The target is the peptidoglycan lytic protein P45 of Fructilactobacillus florum, or possibly one domain of it. The site is a patch of short helices, strands and loops near the C-terminal end of the chain, and the binder is an 84-residue miniprotein.

The target sequence: MHYTNYAGQDRWVAKIGGTSGTSVANPEATNNQSGSYTVSSPQNVRNDATTSASITGQLNVGDTISYDKTRAADGYTWLHYTNYAGQDRWIAQLNSSYAVQQSNNSNTAQTALRVASAQAGNSYAWGGSSPASGFDCSGLIYYAYQQAGKTVPRTAAGQLAASQRISQQQAQTGDLVFFQNGSGVYHSGFYLGNGRMLDAQNRGVIYNDLMAYFPGQVFFGRLS

The starting binder: DAFDSEDLTLLQQLRRGYDFMRRYVDEAENMSRKEQREFFRKLLEEFLEKKLSKANRDKFYAELDEKKRAMLVEYLIDMFYGPQ

The two are predicted to dock like this:
Amino acid sequence: MHYTNYAGQDRWVAKIGGTSGTSVANPEATNNQSGSYTVSSPQNVRNDATTSASITGQLNVGDTISYDKTRAADGYTWLHYTNYAGQDRWIAQLNSSYAVQQSNNSNTAQTALRVASAQAGNSYAWGGSSPASGFDCSGLIYYAYQQAGKTVPRTAAGQLAASQRISQQQAQTGDLVFFQNGSGVYHSGFYLGNGRMLDAQNRGVIYNDLMAYFPGQVFFGRLS
Amino acid sequence: DAFDSEDLTLLQQLRRGYDFMRRYVDEAENMSRKEQREFFRKLLEEFLEKKLSKANRDKFYAELDEKKRAMLVEYLIDMFYGPQ
């Protein structure tokens, strides 16, 4: 499933020169590693091992691929296979076994966090919700949850309203954080614990500190 | 302490203040909001006087006046316990 604004564009045109994130800026060596991967939520298949690569198809829950290579890029282990037409295909391993300390590999919020983390370094774009267009704050959350198989509201206010409201003490890595002022909810991101977050803001998608948005109010929310 | 002698940005000072004050969240949990404001106001003063170098403290006061420090206390209380 790809993300399109109401104007029917697959991506926003960036006024500063179109910043589809770091193309292959962080490629790792391809490893000859074989295995089987079963998709636990609908996932995009791409023509290269990066979140900025063209989407060539989608796998559904329960679909299995036999991969023969892996590559680390954009915060994922990417799994390669060759289709019947001889074309290279890559899919991000969203429930990676190398994340054994996270115990929640099938959790939608943890999958969304991993998808969002893969966007670190991508550009900010007002109204954006795709790697090609860049992201605004709620667009990053929207995209990440969509890639994890769940459609959530597009706006930050909608996302907070759809969330179970929780305290900071209850918040876990992968929960959401929202910032409000007298005009309402104006910013959002993924909570990373210890007062840290991942968010899309005017310097792009970065690892950030909740204290960066002082003053105002902070709310924590859980979308599942 | 060696790290306390570094020239810190405002955000770095706010981060250290957050780390200091969050340790007392359980102690103030059952206070009224009025009591929480006084409790965390005193904790902020303790942080500024005891956990920052004079140079960093002077910078903090120059960047955050009394009104903004009261807003910081409110920001933290709302974060820790939820808005009223």

The site runs from the target's Leu210 to Phe220, bordered by polar residues including Gln168, Asn194, Arg196 and Asp209. The binder meets it mainly with its first and fourth helices. Every structure and outcome here is a computed prediction, and none is a laboratory measurement. Each design is compared with the parent sequence, meaning the best binder so far.

The first design puts tryptophan in place of Tyr75, phenylalanine in place of Leu76, and leucine in place of both Asp78 and Phe80. Predicted affinity falls steeply, and no reliable binding arrangement emerges. In the parent sequence, Tyr75 lies along the target's Met211 and Tyr213 to Gly216 and hydrogen bonds to the Leu210 backbone, while Leu76 rests on Met211. Larger side chains may not fit there, though any of the substitutions could be responsible.

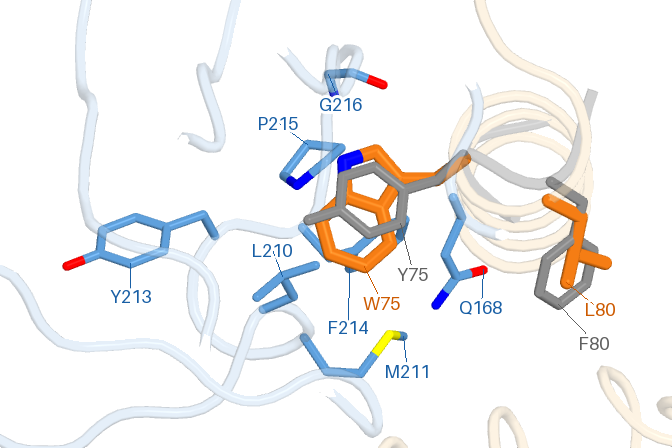
Tryptophan 75 and leucine 80 on the parent's pose near target Gln168, Met211 and Phe214, with old side chains gray, new ones orange and target residues blue. Dashes in these pictures mark polar contacts in a single prediction; a bond that most other predictions lack is treated as absent in the text.

Leucine in place of Val25, with serine in place of Phe80, leaves a much weaker predicted binder with no dependable pose. Val25 rests on the target's Gln169, and Phe80 only grazes Gln168 and Gln169. Such light contacts do not explain the loss, although Phe80 might support the binder's own fold.

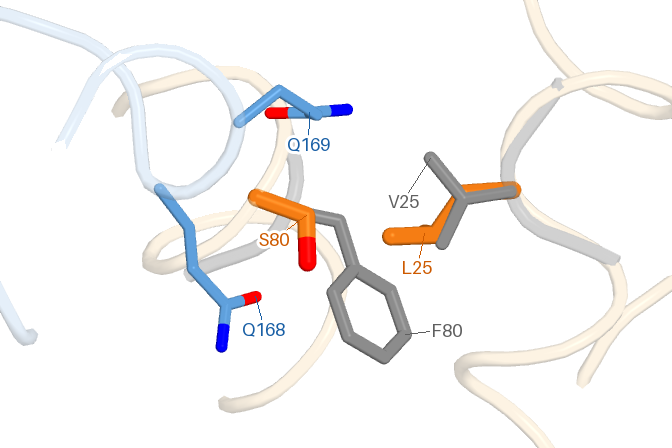
Serine 80 and leucine 25 on the parent's pose, with target Gln168 and Gln169.

Scoring serine in place of Tyr18 and leucine in place of Tyr75 suggests far poorer binding. Tyr18 normally hydrogen bonds to the target's Gln168 and covers Asn194, Gly195 and Met211. Both contacting helices give up a broad aromatic ring, which plausibly explains why the model cannot settle on a placement.

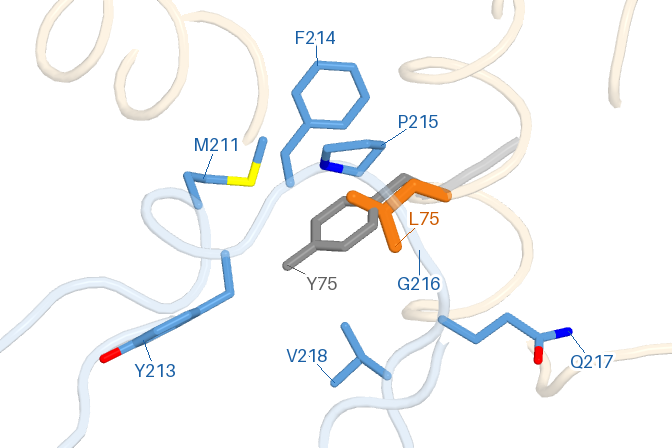
Leucine 75 on the parent's pose, beside target Met211 and Tyr213 to Val218.

With isoleucine in place of Leu11 and threonine in place of Met79, predicted affinity drops sharply and the pose becomes uncertain. Leu11 sits on the target's Met211 and Ala212, and Met79 reaches Gln168, Leu210 and Phe220. Short, polar threonine probably cannot match that reach, and both new residues branch near the backbone, which suits helices less well.

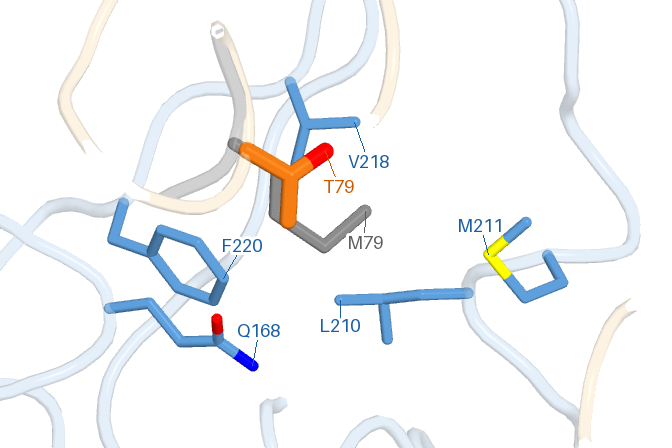
Threonine 79 on the parent's pose, with target Gln168, Leu210 and Phe220.

Glutamate in place of Met71 and serine in place of Asp78 make the binder stronger in the prediction. Asp78 only brushes the target's Gln217, whereas serine packs against it and hydrogen bonds to the Val218 backbone. Glu71 keeps methionine's contact with target Phe214 but loses Pro215. As the binder shifts, its Tyr75 gains target Phe179 and its Arg15 stops packing on Arg196. A small hydroxyl side chain may suit the exposed strand backbone, though the substitutions are not tested apart. This becomes the parent sequence.

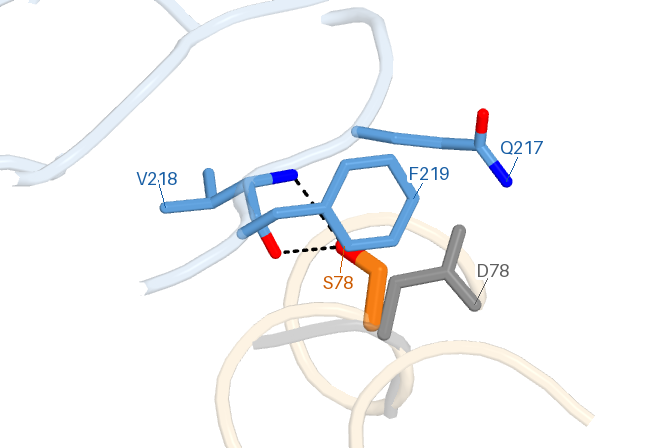
Serine 78 beside target Gln217, Val218 and Phe219, with the old binder overlaid on the new pose.

Scoring phenylalanine in place of Tyr18 and glutamine in place of Glu71 points to much poorer binding. Phe18 still covers the target's Gly195 and Met211, but without a hydroxyl it cannot hydrogen bond to Gln168. Gln71 keeps target Phe214 and adds Pro215, so the missing bond is the likelier cause.

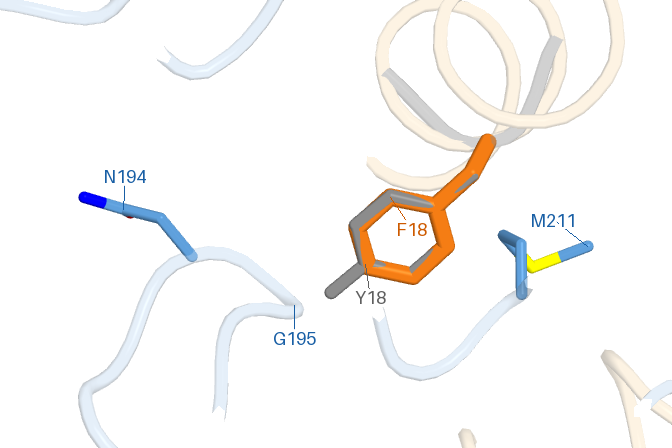
Phenylalanine 18 with target Asn194, Gly195 and Met211, with the old binder overlaid.

The next design has aspartate in place of Phe3, tyrosine in place of both Phe20 and Arg22, and asparagine in place of Asp26. Predicted affinity rises. The pose shifts, and position 22 trades a hydrogen bond to the target's Asn194 for packing on the target's Asn60. Position 26 loses its bond to target Gln169, while positions 3 and 20 make no lasting contact before or after. The contacts do not clearly explain the gain, but all four substitutions carry forward.

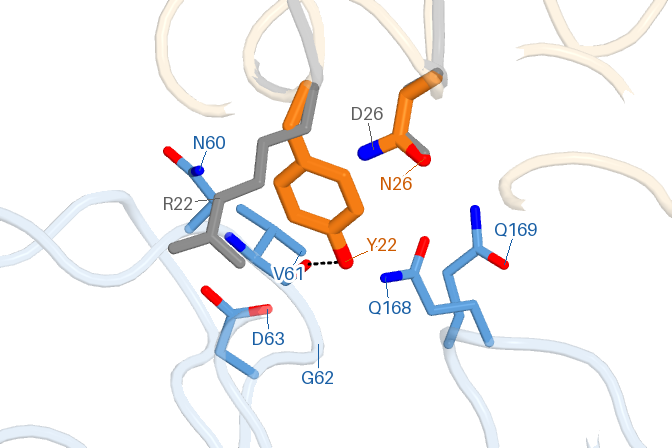
Tyrosine 22 and asparagine 26 with target Asn60, Gln168 and Gln169, with the old binder overlaid.

Tyrosine in place of Arg15 and tryptophan in place of Tyr75 leave the binder far weaker, as modelled. Tyr15 hydrogen bonds to the target's Asn194 and Arg196 but cannot form arginine's salt bridge with Asp209. Trp75 exchanges backbone bonds to target Leu210 and Phe214 for a bond to Gly216. The binder moves, Ser78 loses its hold on the target strand, and Met79 leaves Leu210, suggesting that the larger ring displaces its neighbors.

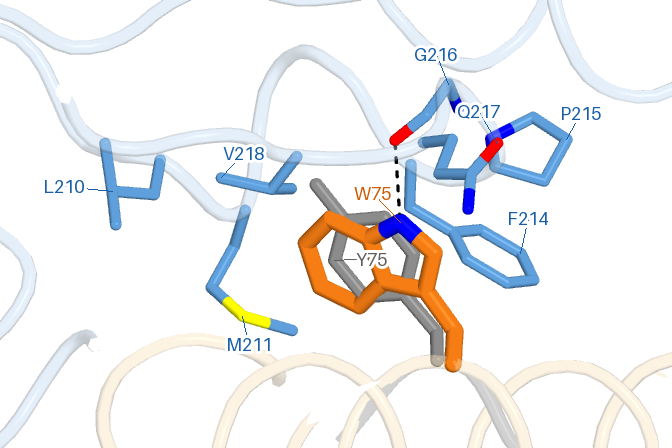
Tryptophan 75 with target Leu210, Met211 and Phe214 to Val218, with the old binder overlaid.

Scoring glutamine in place of Glu71 and phenylalanine in place of Tyr75 suggests essentially unchanged binding, so the parent sequence stays. In a shifted pose, Phe75 loses tyrosine's backbone hydrogen bonds but keeps its packing and adds the target's Phe179. Gln71 only skims Phe214 and Pro215. The ring at position 75 therefore seems to matter more than its hydroxyl. Tolerance of Gln71 here also casts more suspicion on Phe18 in the earlier pairing.

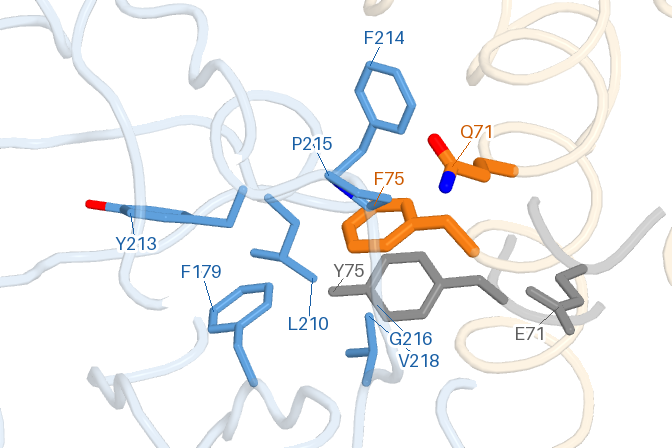
Phenylalanine 75 and glutamine 71 with target Phe179, Leu210, Phe214 and Pro215.

For lysine in place of Tyr18 and tryptophan in place of Tyr75, predicted affinity falls a long way, with no trustworthy pose. Flexible, charged lysine is probably a poor substitute for a ring lying on the target's Gly195 and Met211, and tryptophan may again crowd the loop around Phe214.

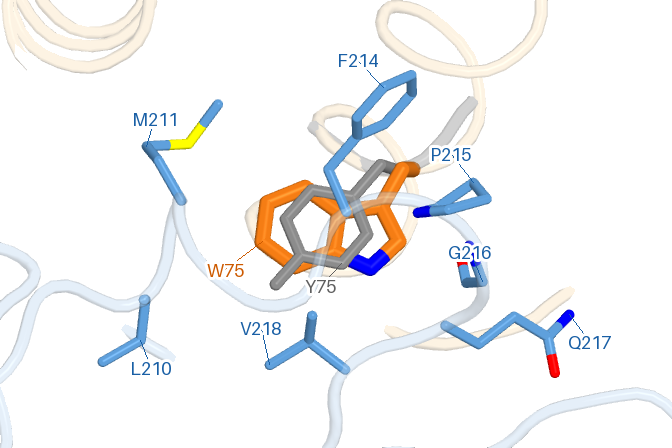
Tryptophan 75 on the parent's pose, with target Leu210, Met211 and Phe214.

Tryptophan in place of both Leu14 and Met79, phenylalanine in place of Tyr75 and tyrosine in place of Phe80 give a much weaker predicted binder that finds no clear placement. Phe75 has already been tolerated, so crowding by the tryptophans is a reasonable guess. Leu14 ordinarily lies against the target's Met211, and Met79 fits among Gln168, Leu210, Val218 and Phe220.

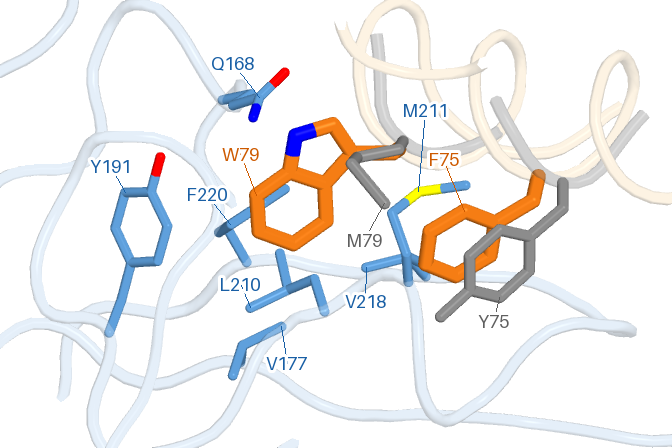
Phenylalanine 75 and tryptophan 79 on the parent's pose, with target Leu210, Val218 and Phe220.

Scoring glutamate in place of Phe80 and asparagine in place of Pro83 indicates far poorer binding. Glu80 gains a hydrogen bond to the target's Gln169 backbone, but Asn83 abandons proline's packing on Phe219 and hardly reaches Gln217. The binder shifts, bringing Leu14 onto target Phe214 and Arg15 onto Met211 while breaking Arg15's bonds to Asn194. The new contacts apparently do not repay those losses.

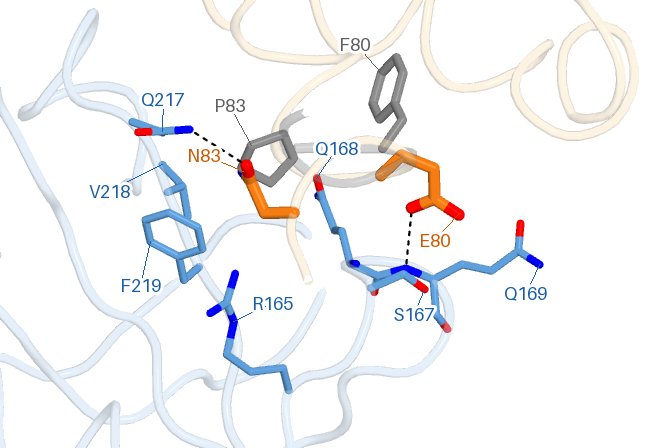
Glutamate 80 and asparagine 83 with target Gln169, Gln217 and Phe219, with the old binder overlaid.

With asparagine in place of Arg15, tryptophan in place of Glu71, methionine in place of Tyr75 and serine in place of Phe80, expected affinity drops heavily and no convincing complex forms. The design removes both the charge that pairs with the target's Asp209 and the ring beside Phe214, so the blame cannot be assigned.

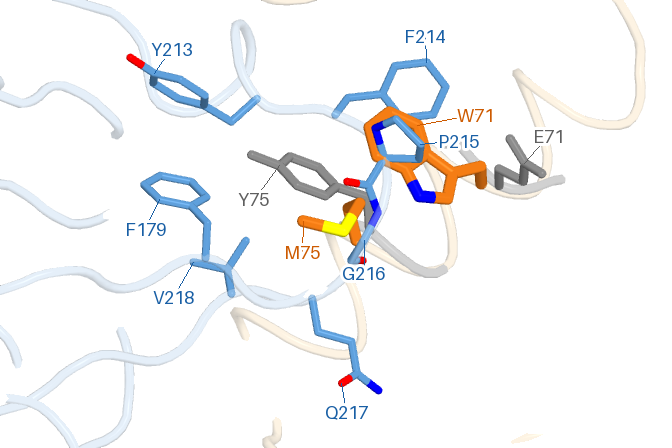
Methionine 75 and tryptophan 71 on the parent's pose, with target Phe179, Phe214 and Pro215.

Tyrosine in place of both Arg15 and Pro83, histidine in place of Tyr22 and valine in place of Met79 leave a far weaker binder in the model. Tyr83 spreads over the target's Gln217 to Phe219 and bonds to the Val218 backbone, while Ser78 loses its contacts there, perhaps through competition. The salt bridge to target Asp209 also disappears, Val79 falls short of Leu210, and His22 leaves the target's Asn60.

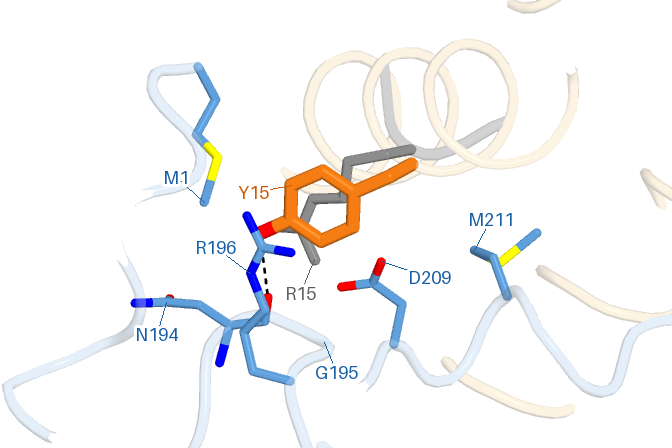
Tyrosine 15 with target Asn194, Arg196 and Asp209.

Scoring isoleucine in place of Leu11 and tryptophan in place of Tyr18 suggests much poorer binding. Ile11 keeps the target's Met211 and Ala212. Trp18 packs broadly but no longer hydrogen bonds to Gln168. The shifted binder gains a backbone bond between its Met79 and target Val218, yet the result again hints that tyrosine's hydroxyl matters at position 18.

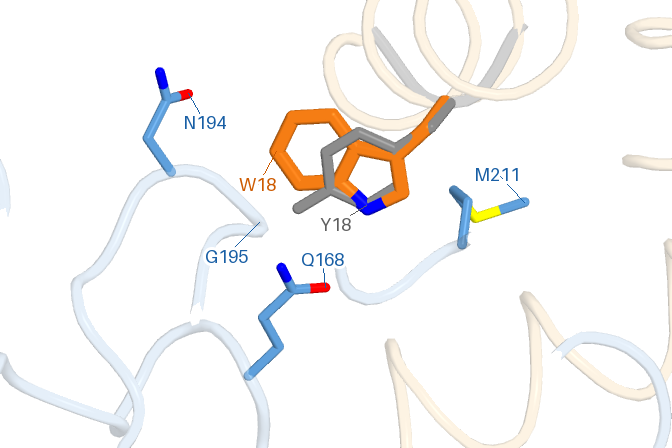
Tryptophan 18 with target Gln168, Asn194, Gly195 and Met211, with the old binder overlaid.

With leucine in place of Gly17 and arginine in place of Asn26, predicted affinity rises, giving a new parent sequence. The pose shifts, but neither position touches the target consistently before or after, so contacts offer no explanation. Leucine and arginine favor helices more than glycine and asparagine do, and may steady the helix carrying Arg15 and Tyr18.

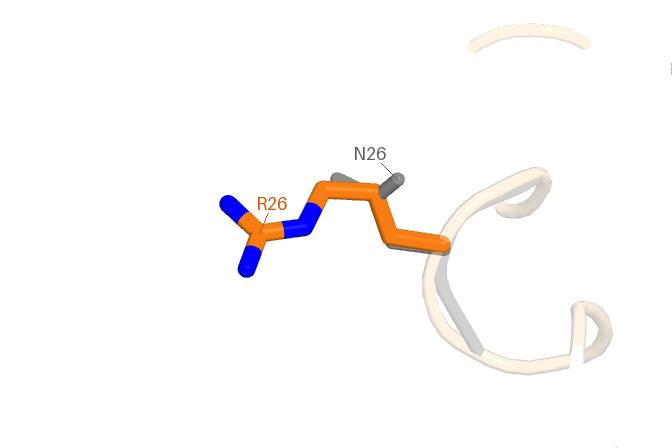
Arginine 26 with the old binder overlaid and no target residue close enough to draw.

Leucine in place of Gln12 and tyrosine in place of Arg15 leave the binder much weaker by prediction. In a shifted pose, Leu12 finds the target's Pro42 and Tyr15 touches the target's Ser41, Arg196 and Asp209. Tyr15 hydrogen bonds to Arg196, but the salt bridge and the bonds to Asn194 are gone, which probably outweighs the added packing.

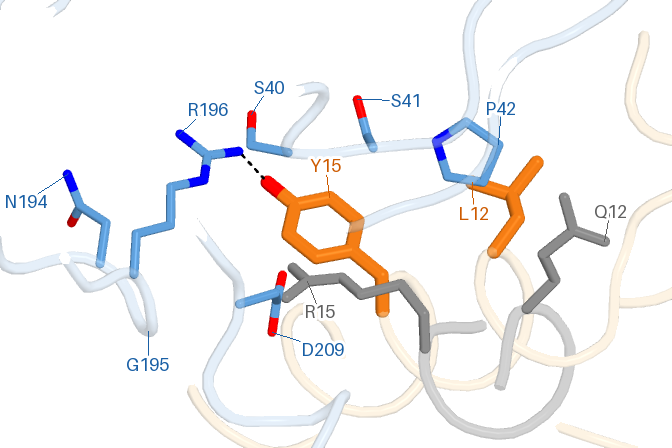
Tyrosine 15 and leucine 12 with target Ser41, Pro42, Arg196 and Asp209.

The best design overall carries Asp3, Leu17, Tyr20, Tyr22, Arg26, Glu71 and Ser78. It is predicted to bind far better than the starting binder, with a confidently modelled interface.

Its sequence: DADDSEDLTLLQQLRRLYDYMYRYVREAENMSRKEQREFFRKLLEEFLEKKLSKANRDKFYAELDEKKRAELVEYLISMFYGPQ

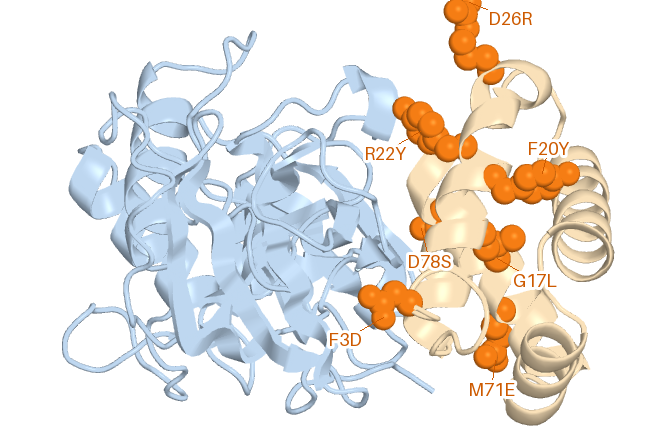
The whole final complex, with the target pale blue, the binder pale orange and side chains that differ from the start as orange spheres.

The predictions favor a binder that covers the target's Met211 and Phe214 with nonpolar side chains and anchors to the polar rim. Leucines 11, 14, 64, 72 and 76 supply much of that cover. Position 75 appears to need a ring the size of tyrosine or phenylalanine, and position 79 a long, flexible methionine reaching target Leu210 and Phe220. At the rim, the favored residues are Arg15 for target Asp209 and Asn194, Tyr18 for Gln168, and a small serine at 78 for the Val218 backbone, with Pro83 resting on Phe219. Helix-friendly residues away from the interface may also help.

Since substitutions always come in groups, each preference is an inference. The predictions argue against tryptophan in the close-packed positions, shorter side chains at 79, replacing Phe80, and giving up Arg15's charge or Tyr18's hydroxyl in exchange for more contact.